The target is a MafI family immunity protein from Streptomycetaceae: MTVDRGAVQASWNRTRNHLDAARAHLTGLANIDLSATLEFLEHNELELAFDCLVDLGHDLDLPLAFWQHLDRAAREMGLYSDALHTPHLTAADLCRRHLAAASEQERPPLTR

The starting binder is an antibody Fv, numbered sequentially along its heavy (HC) and light (LC) chains: VH: QITLKESGPTLVKPTQTLTLTCTFSGFSLDVGSVRVSWIRQPPGKALEWLASISRRDIQAYNPSLKSRLTVTKDTSKNQVVLTMTNMDPVDTATYYCARSVQGLVHVWGQGTLVTVSS VL: DIQMTQSPSSLSTSVGDRVTITCRASQDISNFLAWYQQKPGKAPKLLIYDASTLQSGVASRFSGSGSGTDFTFTISSLQPEDVATYFCQQHYYLLVTFGQGTKLEIK

The predicted pose of the binder on its target:
């Protein structure tokens, strides 16, 4: 078993940067509690931070950039390639659905 | 056709509270990824975003003005209401409401000039 | 807050000339930048979003480019009806910020 600790740390750093960028999109929103997300990020519980961010953002009208950052983090953590019975599959699927829906609704319809 | 229209007083005295109503048609705030946003523009100056509200009552406020602003909605009337406390002559501006989709401000109301003076 | 800085603040040029306006963001906003046109006494009109995507119904002489922090808006051949103030807006964050505007006049 060969483990490249430099590559693993670089992957964690990229993942954290994306999760931090996604979290920043929630700054300034009323009635949003970021305490759990910040605790998970502080302790490098990156998959739990991802789950929290998806749950917080699920029913919000957030910019496409929020979902793009979560998508990048999910790709780094391998959440889209996970087999059955992974606890993160539902959160990753919701992220994909929001990314697709955001692209389809980016331009509002013109009636004239 | 999507339209928005601002209504409320055009003259307010210093320290009073401004209340503006945005009445819109051609879309519903009950569905989709839509926000109603409030933006102001002092005469001859830059646009300044104030606040927005979504279908889930998730408000966002300009941090420099947050303590003075409240935004609420009445989706049954297709209305959004902005309240701004402690008005000052520097708050004289044209106030717009607008339809935003995922951060992008797409359709603007015609605006209403609010003058703050004694 | 993301600060948006436009250059120039005003510009006077001739019909048929190429016009270039720049917008700089204080931090990376990827391609999430929009351009608006505002004629005197009127509400702003969206021209371009996602840095380079033309809004439906907007004339093809308008274009945009850039990513990251540096963005450019171009009118390929200025027309008399293009007299307006132009401004950029980042749509990266929900907390919206605008550039200070560029007033465009014809000589």
């Amino acid at each position: 078993m060969t483990v490249d600790r430099g590559a693993v740390q670089a992957s964690w750093n990229r993942t954290r940067n994306h999760l931090d960028a996604a979290r920043a999109h929630l700054t300034g929103l009323a009635n949003i509690d970021l305490s759990a997300t910040l605790e998970f990020l502080e302790h490098n519980e990156l998959e739990l931070a991802f789950d929290c961010l998806v749950d917080l953002g699920h029913d919000l009208d957030l910019p496409l950039a929020f979902w793009q950052h979560l998508d990048r983090a999910a790709r780094e953590m391998g959440l889209y390639s996970d087999a059955l019975h992974t606890p993160h599959l539902t959160a990753a699927d919701l992220c994909r659905r929001h990314l697709a829906a955001a692209s389809e609704q980016e331009r509002p319809p013109l009636t004239r | 056709q999507i339209t928005l229209k601002e209504s409320g007083p055009t003259l307010v005295k210093p320290t009073q509270t401004l209340t503006l109503t945005c009445t819109f048609s051609g879309f519903s705030l009950d569905v989709g990824s839509v926000r109603v946003s409030w933006i102001r523009q002092p005469p001859g100056k830059a646009l300044e975003w104030l606040a927005s509200i979504s279908r889930r009552d998730i408000q966002a406020y300009n941090p420099s003005l947050k303590s003075r602003l409240t935004v609420t909605k009445d989706t049954s009337k297709n209305q959004v209401v902005l309240t701004m406390t402690n008005m000052d002559p520097v708050d004289t501006a044209t106030y717009y409401c607008a339809r935003s989709v995922q951060g992008l401000v797409h359709v603007w109301g015609q605006g209403t000039l609010v003058t703050v003076s004694s | 807050d993301i600060q948006m800085t436009q250059s120039p603040s005003s510009l006077s040029t001739s019909v048929g000339d190429r016009v270039t306006i720049t917008c700089r963001a204080s931090q990376d906003i990827s391609n999430f930048l929009a351009w608006y046109q505002q004629k005197p006494g009127k509400a702003p009109k969206l021209l371009i979003y996602d840095a380079s995507t033309l809004q439906s119904g907007v004339a093809s002489r308008f274009s945009g480019s850039g990513s990251g922090t540096d963005f450019t808006f171009t009118i390929s051949s200025l027309q008399p009806e293009d007299v307006a103030t132009y401004f950029c807006q980042q749509h990266y964050y929900l907390l919206v910020t605008f550039g200070q505007g560029t007033k465009l006049e014809i000589k």

All structures and binding changes here are a computational model's predictions, not measurements.

After LC Y92G, how well does this binder bind? Probably less well, by the model's estimate, so the starting design remains the parent on which the next variant is built. LC Y92 rests against target H25 and A65 and hydrogen bonds to target H69, while its backbone bonds to H25. With glycine, the model finds no reliable pose, which suggests that the ring helps seat this CDR-L3 loop against the target's helices.

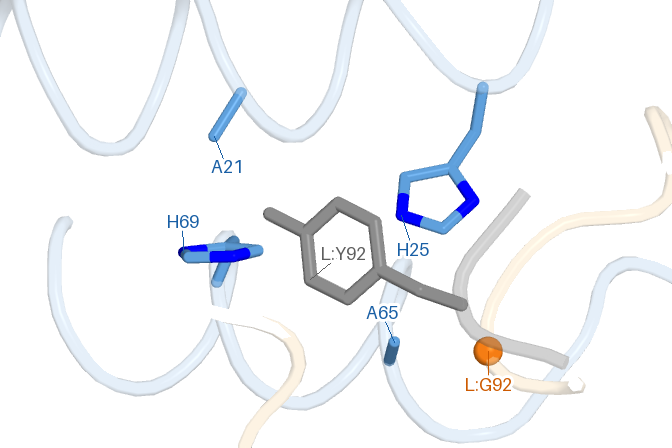
LC Y92G is shown with the old side chain in gray, the new residue in orange, and target A21, H25, A65 and H69 in blue. Only one of the repeated predictions is pictured each time, with dashes for its possible hydrogen bonds; the text follows the consensus of the predictions, so the two can differ.

Which direction does binding move with HC G32Y/V101H? Upward, in the prediction, and this variant becomes the parent. In CDR-H3, HC V101 only grazes target E106, whereas histidine hydrogen bonds to target D61 and lies against Q105. In CDR-H1, HC G32 brushes target D61, and the tyrosine finds no lasting partner. The binder shifts, giving up the packing of HC S33, Q102 and H106 on target D61, A102 and P108, respectively. A polar histidine plausibly suits these polar loops better than valine, but neither replacement is tested alone.

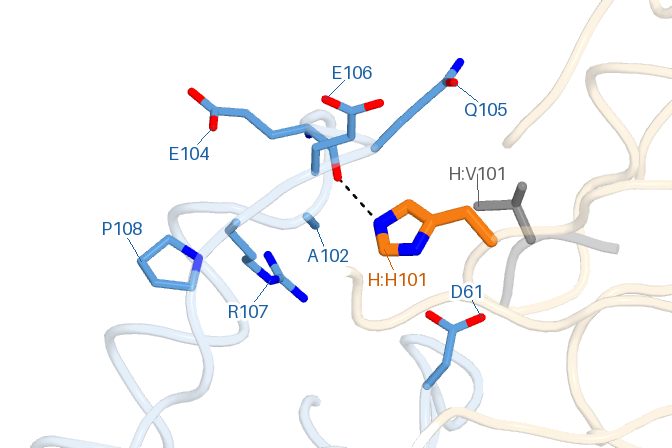
HC V101H is shown with target D61, A102 and the stretch from E104 to P108.

Is binding gained or reduced with HC A60F/LC F32H? Greatly reduced, the model predicts, and the parent stays. LC F32 in CDR-L1 covers target L64, A65 and Q68, while HC A60 in CDR-H2 just reaches target L29. The variant cannot be placed with confidence. Histidine may be too polar for that largely hydrophobic helical patch, or phenylalanine too bulky at HC 60.

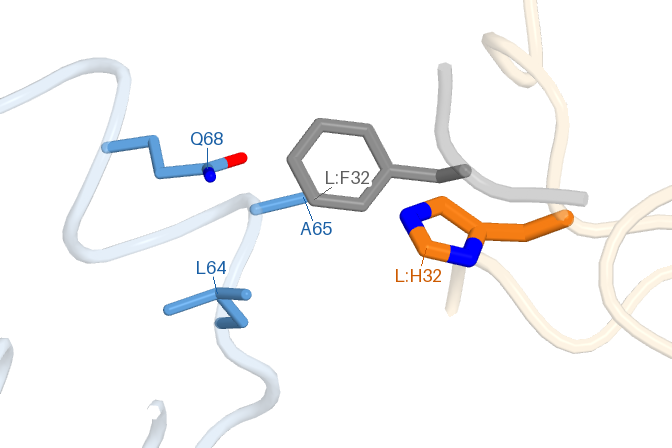
LC F32H is shown beside target L64, A65 and Q68.

Is binding to the target lower or higher after HC Q102F? Predicted binding is lower, so the parent is kept. This CDR-H3 glutamine lies against target L62 and P63, and its backbone hydrogen bonds to D61. In a shifted pose, phenylalanine nestles against target W67, A101 and A102 and pairs its backbone with that of L64. HC Y32 also gains hydrogen bonds to target H98 and the backbone of H58. These contacts look favorable and do not explain the decline.

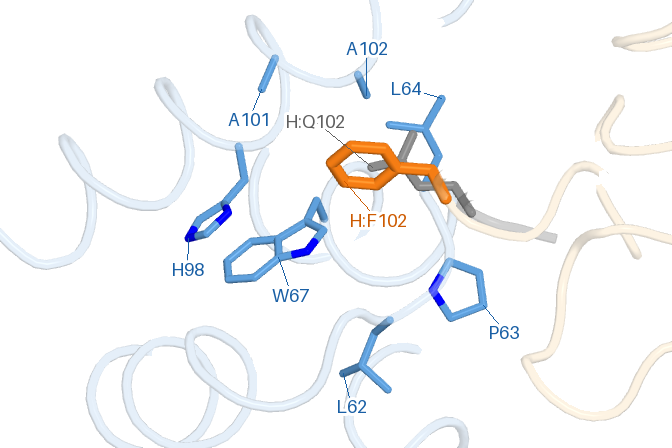
HC Q102F is shown among target L62, P63, L64, W67, H98, A101 and A102.

Would HC R55Q/R56K disrupt binding to the target? Yes, binding is expected to suffer, and neither replacement is kept. In CDR-H2, HC R55 forms a salt bridge with target D59, which the neutral glutamine hardly reaches. HC R56 lies along target D59 and L60 and hydrogen bonds to the backbone of L56 and H58. Lysine makes its own salt bridge to target D59 but loses those backbone bonds, so a positive charge alone may not replace what the arginines provide.

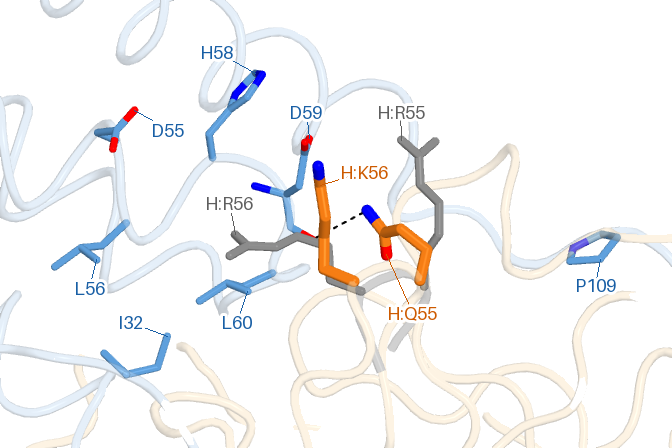
HC R55Q/R56K is shown near target D55, L56, H58, D59 and L60.

Is the HC R55G/R99L variant a stronger binder than the parent? No, it is predicted to be far weaker and is set aside. Glycine removes the side chain that pairs with target D59, and no dependable pose emerges. HC R99 in CDR-H3 has no stable target contact in this parent, so any role it plays may be indirect. Losing positive charge near an acidic loop could matter, as could a change in the shape of the binder's loops.

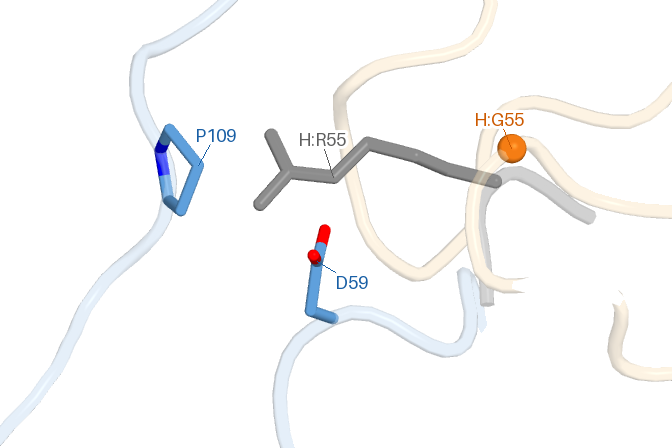
HC R55G is shown with target D59 and P109, the variant laid onto the parent's pose.

How well does the binder bind after HC V34L/R56A? Probably less well than the parent, according to the model, so nothing carries forward. Alanine only skims target D59 and D61, without the arginine's packing or its bonds to the backbone of target L56 and H58. HC V34 has marginal contact with target D61, and leucine has none that persists. The shortened HC 56 side chain seems the likelier cause, though it is not isolated.

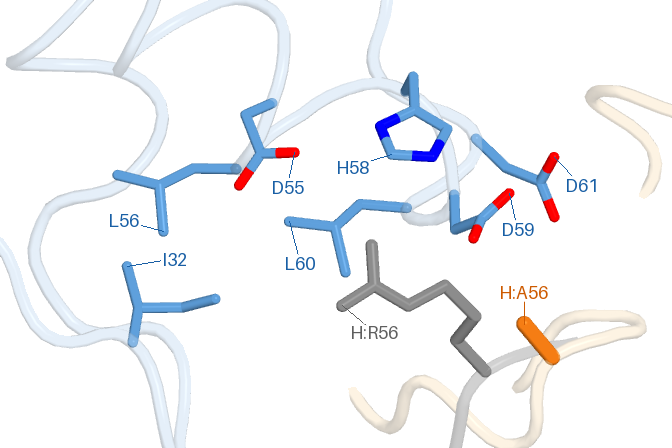
HC R56A is shown with target L56, H58, D59, L60 and D61.

Which way does binding move with HC Q102Y? Computed binding moves upward, making this the new parent. Tyrosine trades the glutamine's contacts with target D61 and L62 for a broad seat on P63, L64, W67, H98, A101 and A102. Its backbone pairs with that of target L64, and it hydrogen bonds to H98. As the pose adjusts, HC S33 and S54 gain hydrogen bonds to target D61, while LC L94 leaves target L29. Phenylalanine fares worse on the same parent, so the hydroxyl appears to make the difference, plausibly through its bond to target H98.

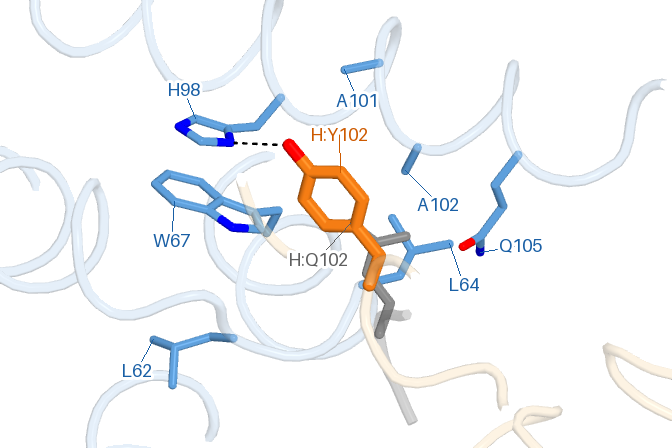
HC Q102Y is shown among target L62, L64, W67, H98, A101, A102 and Q105.

Does the binder gain or lose binding with HC S33H/S54N? It gains, in the model, and both replacements join the parent. Both serines touch and hydrogen bond to target D61, HC S33 through its backbone. Histidine and asparagine still bond to that aspartate, and HC N54 also reaches the backbone of target D59 and L60, although HC Y102 slips off target P63. Longer polar side chains may better satisfy this loop's exposed groups, but the credit belongs to the pair.

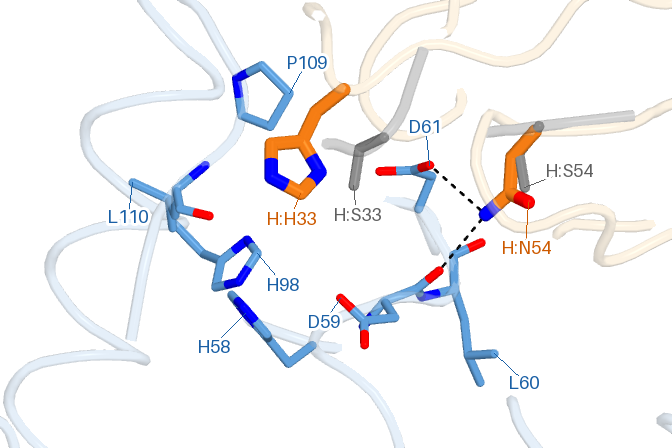
HC S33H/S54N is shown with target H58, D59, L60, D61 and H98.

Is binding lower or higher after HC Y102F/G103I? Much lower, as predicted by the model, and the parent stands. Phenylalanine lacks the hydroxyl with which HC Y102 can bond to target H98, and isoleucine adds bulk where HC G103 lightly meets target L62 and P63. No convincing pose is found, and either replacement could contribute.

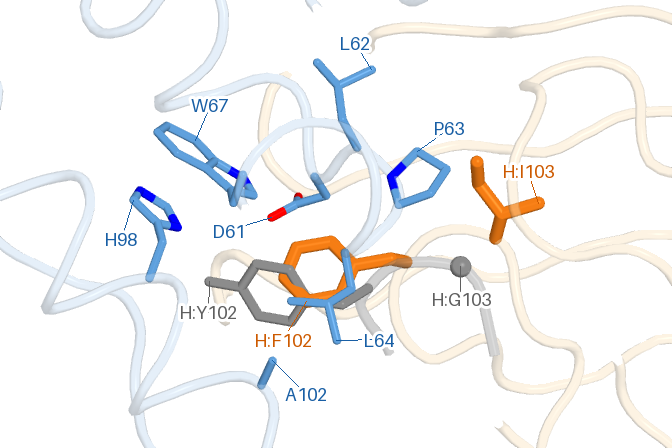
HC Y102F/G103I is laid onto the parent's pose, with target L62, P63, L64, W67 and H98 nearby.

Would HC G103T disrupt binding? Yes, the predicted loss is severe, so glycine stays. This replacement alone leaves the model unable to settle on a pose. Because the glycine makes only glancing contact with target L62 and P63, its value probably lies in its small size or in a backbone shape that branched residues such as threonine and isoleucine adopt poorly.

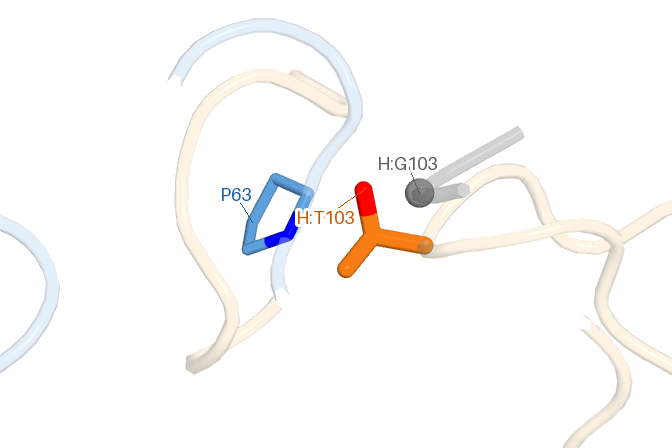
HC G103T is shown next to target P63.

Does the HC Y32N/Y102H variant bind more strongly than the parent? No, it is computed to be much weaker, and both tyrosines remain. HC Y32 leans on target R107 in this parent, while asparagine holds no steady contact. Histidine at HC 102 still touches target L64 and A102 but loses W67, H98, A101 and the backbone bond to L64. The smaller ring probably fills this site poorly, though the loss at HC 32 may add to the effect.

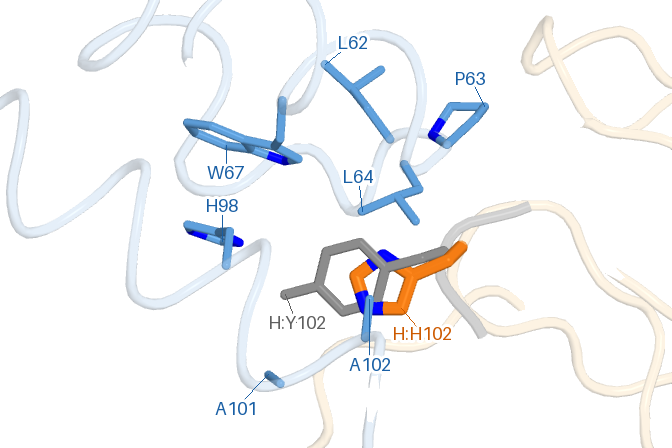
HC Y102H is shown among target L64, W67, H98, A101 and A102.

After HC R55K/LC Y93D, how well does this binder bind? Probably about as well as before, the model suggests, and the parent is unchanged. Lysine moves the HC 55 salt bridge from target D59 to D61. LC Y93 rests on target H25, whereas aspartate merely brushes H25 and P63. Meanwhile, HC Y32 picks up target P108, and HC H101 bonds to the backbone of target A102. Both positions may be tolerant, or gains and losses may cancel.

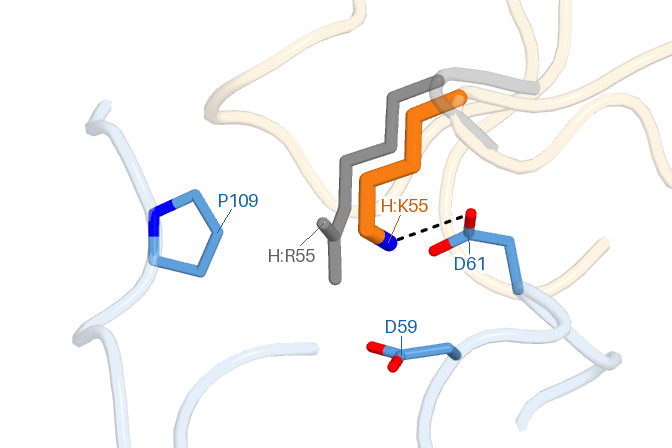
HC R55K is shown with target D59, D61 and P109.

In which direction does HC Y32E/N54K move binding? Sharply downward, in the prediction, so the variant is dropped. Glutamate loses the tyrosine's contact with target R107, and lysine gives up the asparagine's hydrogen bonds to target D59, L60 and D61. The pose changes: HC R35 gains a salt bridge to target D61 but loses its bond to the L60 backbone, and HC R55 and R56 lose contacts with target D59. At HC 54, hydrogen bond geometry may matter more than complementary charge, although the glutamate could share the blame.

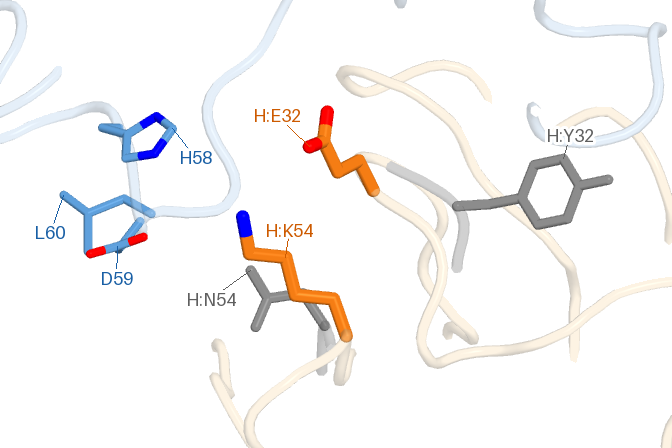
HC Y32E/N54K is shown with target H58, D59 and L60, the parent laid onto the variant's pose.

Is binding gained or reduced with HC H33M/LC L94R? It is expected to be heavily reduced, and the parent is retained. HC H33 hydrogen bonds to target D61, and LC L94 sits against target L29 and P63. The variant yields no trustworthy pose. Either mismatch could be responsible, since methionine's side chain cannot donate that bond and arginine brings charge to a hydrophobic spot.

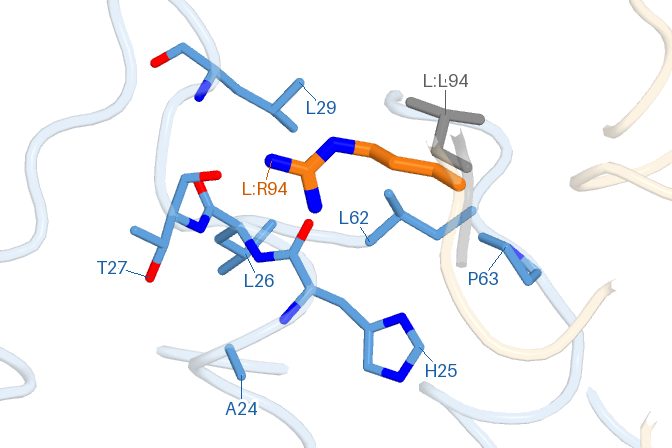
LC L94R is laid onto the parent's pose near target H25, L29, L62 and P63.

Is binding lower or higher with HC R55N/LC Y92F? Modelled binding is far lower, and neither replacement is adopted. Asparagine loses the salt bridge to target D59 and scarcely touches D61. Phenylalanine preserves the contacts with target H25 and A65 but neither touches nor bonds to H69. HC R35 also loses its bond to the backbone of target D61. The missing charge and the missing hydroxyl may both count.

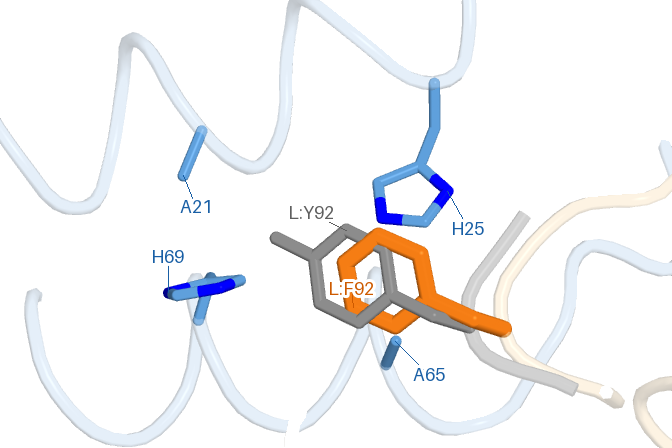
LC Y92F is shown with target A21, H25, A65 and H69.

Which design is best overall? The one carrying HC G32Y/S33H/S54N/V101H/Q102Y with an unchanged LC, which has a confidently modelled interface and is predicted to bind far better than the start: VH: QITLKESGPTLVKPTQTLTLTCTFSGFSLDVYHVRVSWIRQPPGKALEWLASINRRDIQAYNPSLKSRLTVTKDTSKNQVVLTMTNMDPVDTATYYCARSHYGLVHVWGQGTLVTVSS VL: DIQMTQSPSSLSTSVGDRVTITCRASQDISNFLAWYQQKPGKAPKLLIYDASTLQSGVASRFSGSGSGTDFTFTISSLQPEDVATYFCQQHYYLLVTFGQGTKLEIK

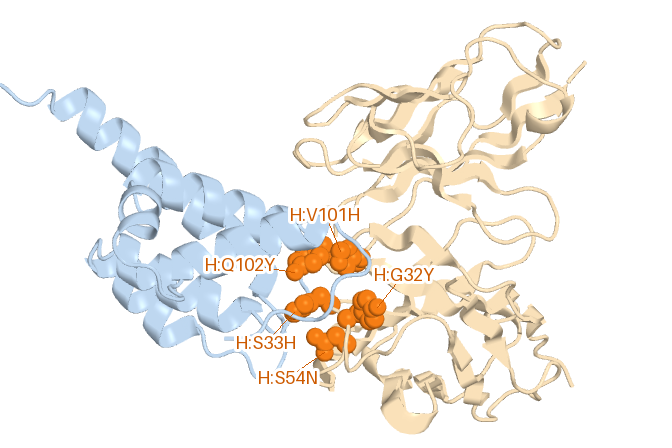
The whole final complex is shown with the target in pale blue, the binder in pale orange, and side chains that differ from the start as orange spheres.

What does this target want from a binder? Around the target's D59–D61 loop, the predictions favor hydrogen bond donors and well-placed positive charges: histidine at HC 33, asparagine at HC 54, and arginines at HC 35, 55 and 56, with lysine a possible alternative at HC 55. Against target L64, W67, H98, A101 and A102, they favor tyrosine at HC 102, with glycine beside it at HC 103. HC Y32, R99 and H101 meet the target's Q105–R107 stretch. On the LC, the preferred residues are hydrophobic F32 and L94, along with Y92 reaching target H25 and H69.

The predictions argue most directly against phenylalanine at HC 102, threonine at HC 103 and glycine at LC 92, each tested alone. With less certainty, the paired replacements also discourage neutral residues at HC 55 or 56, lysine at HC 54, histidine at HC 102, phenylalanine at LC 92, and polar or charged side chains at LC 32 and 94.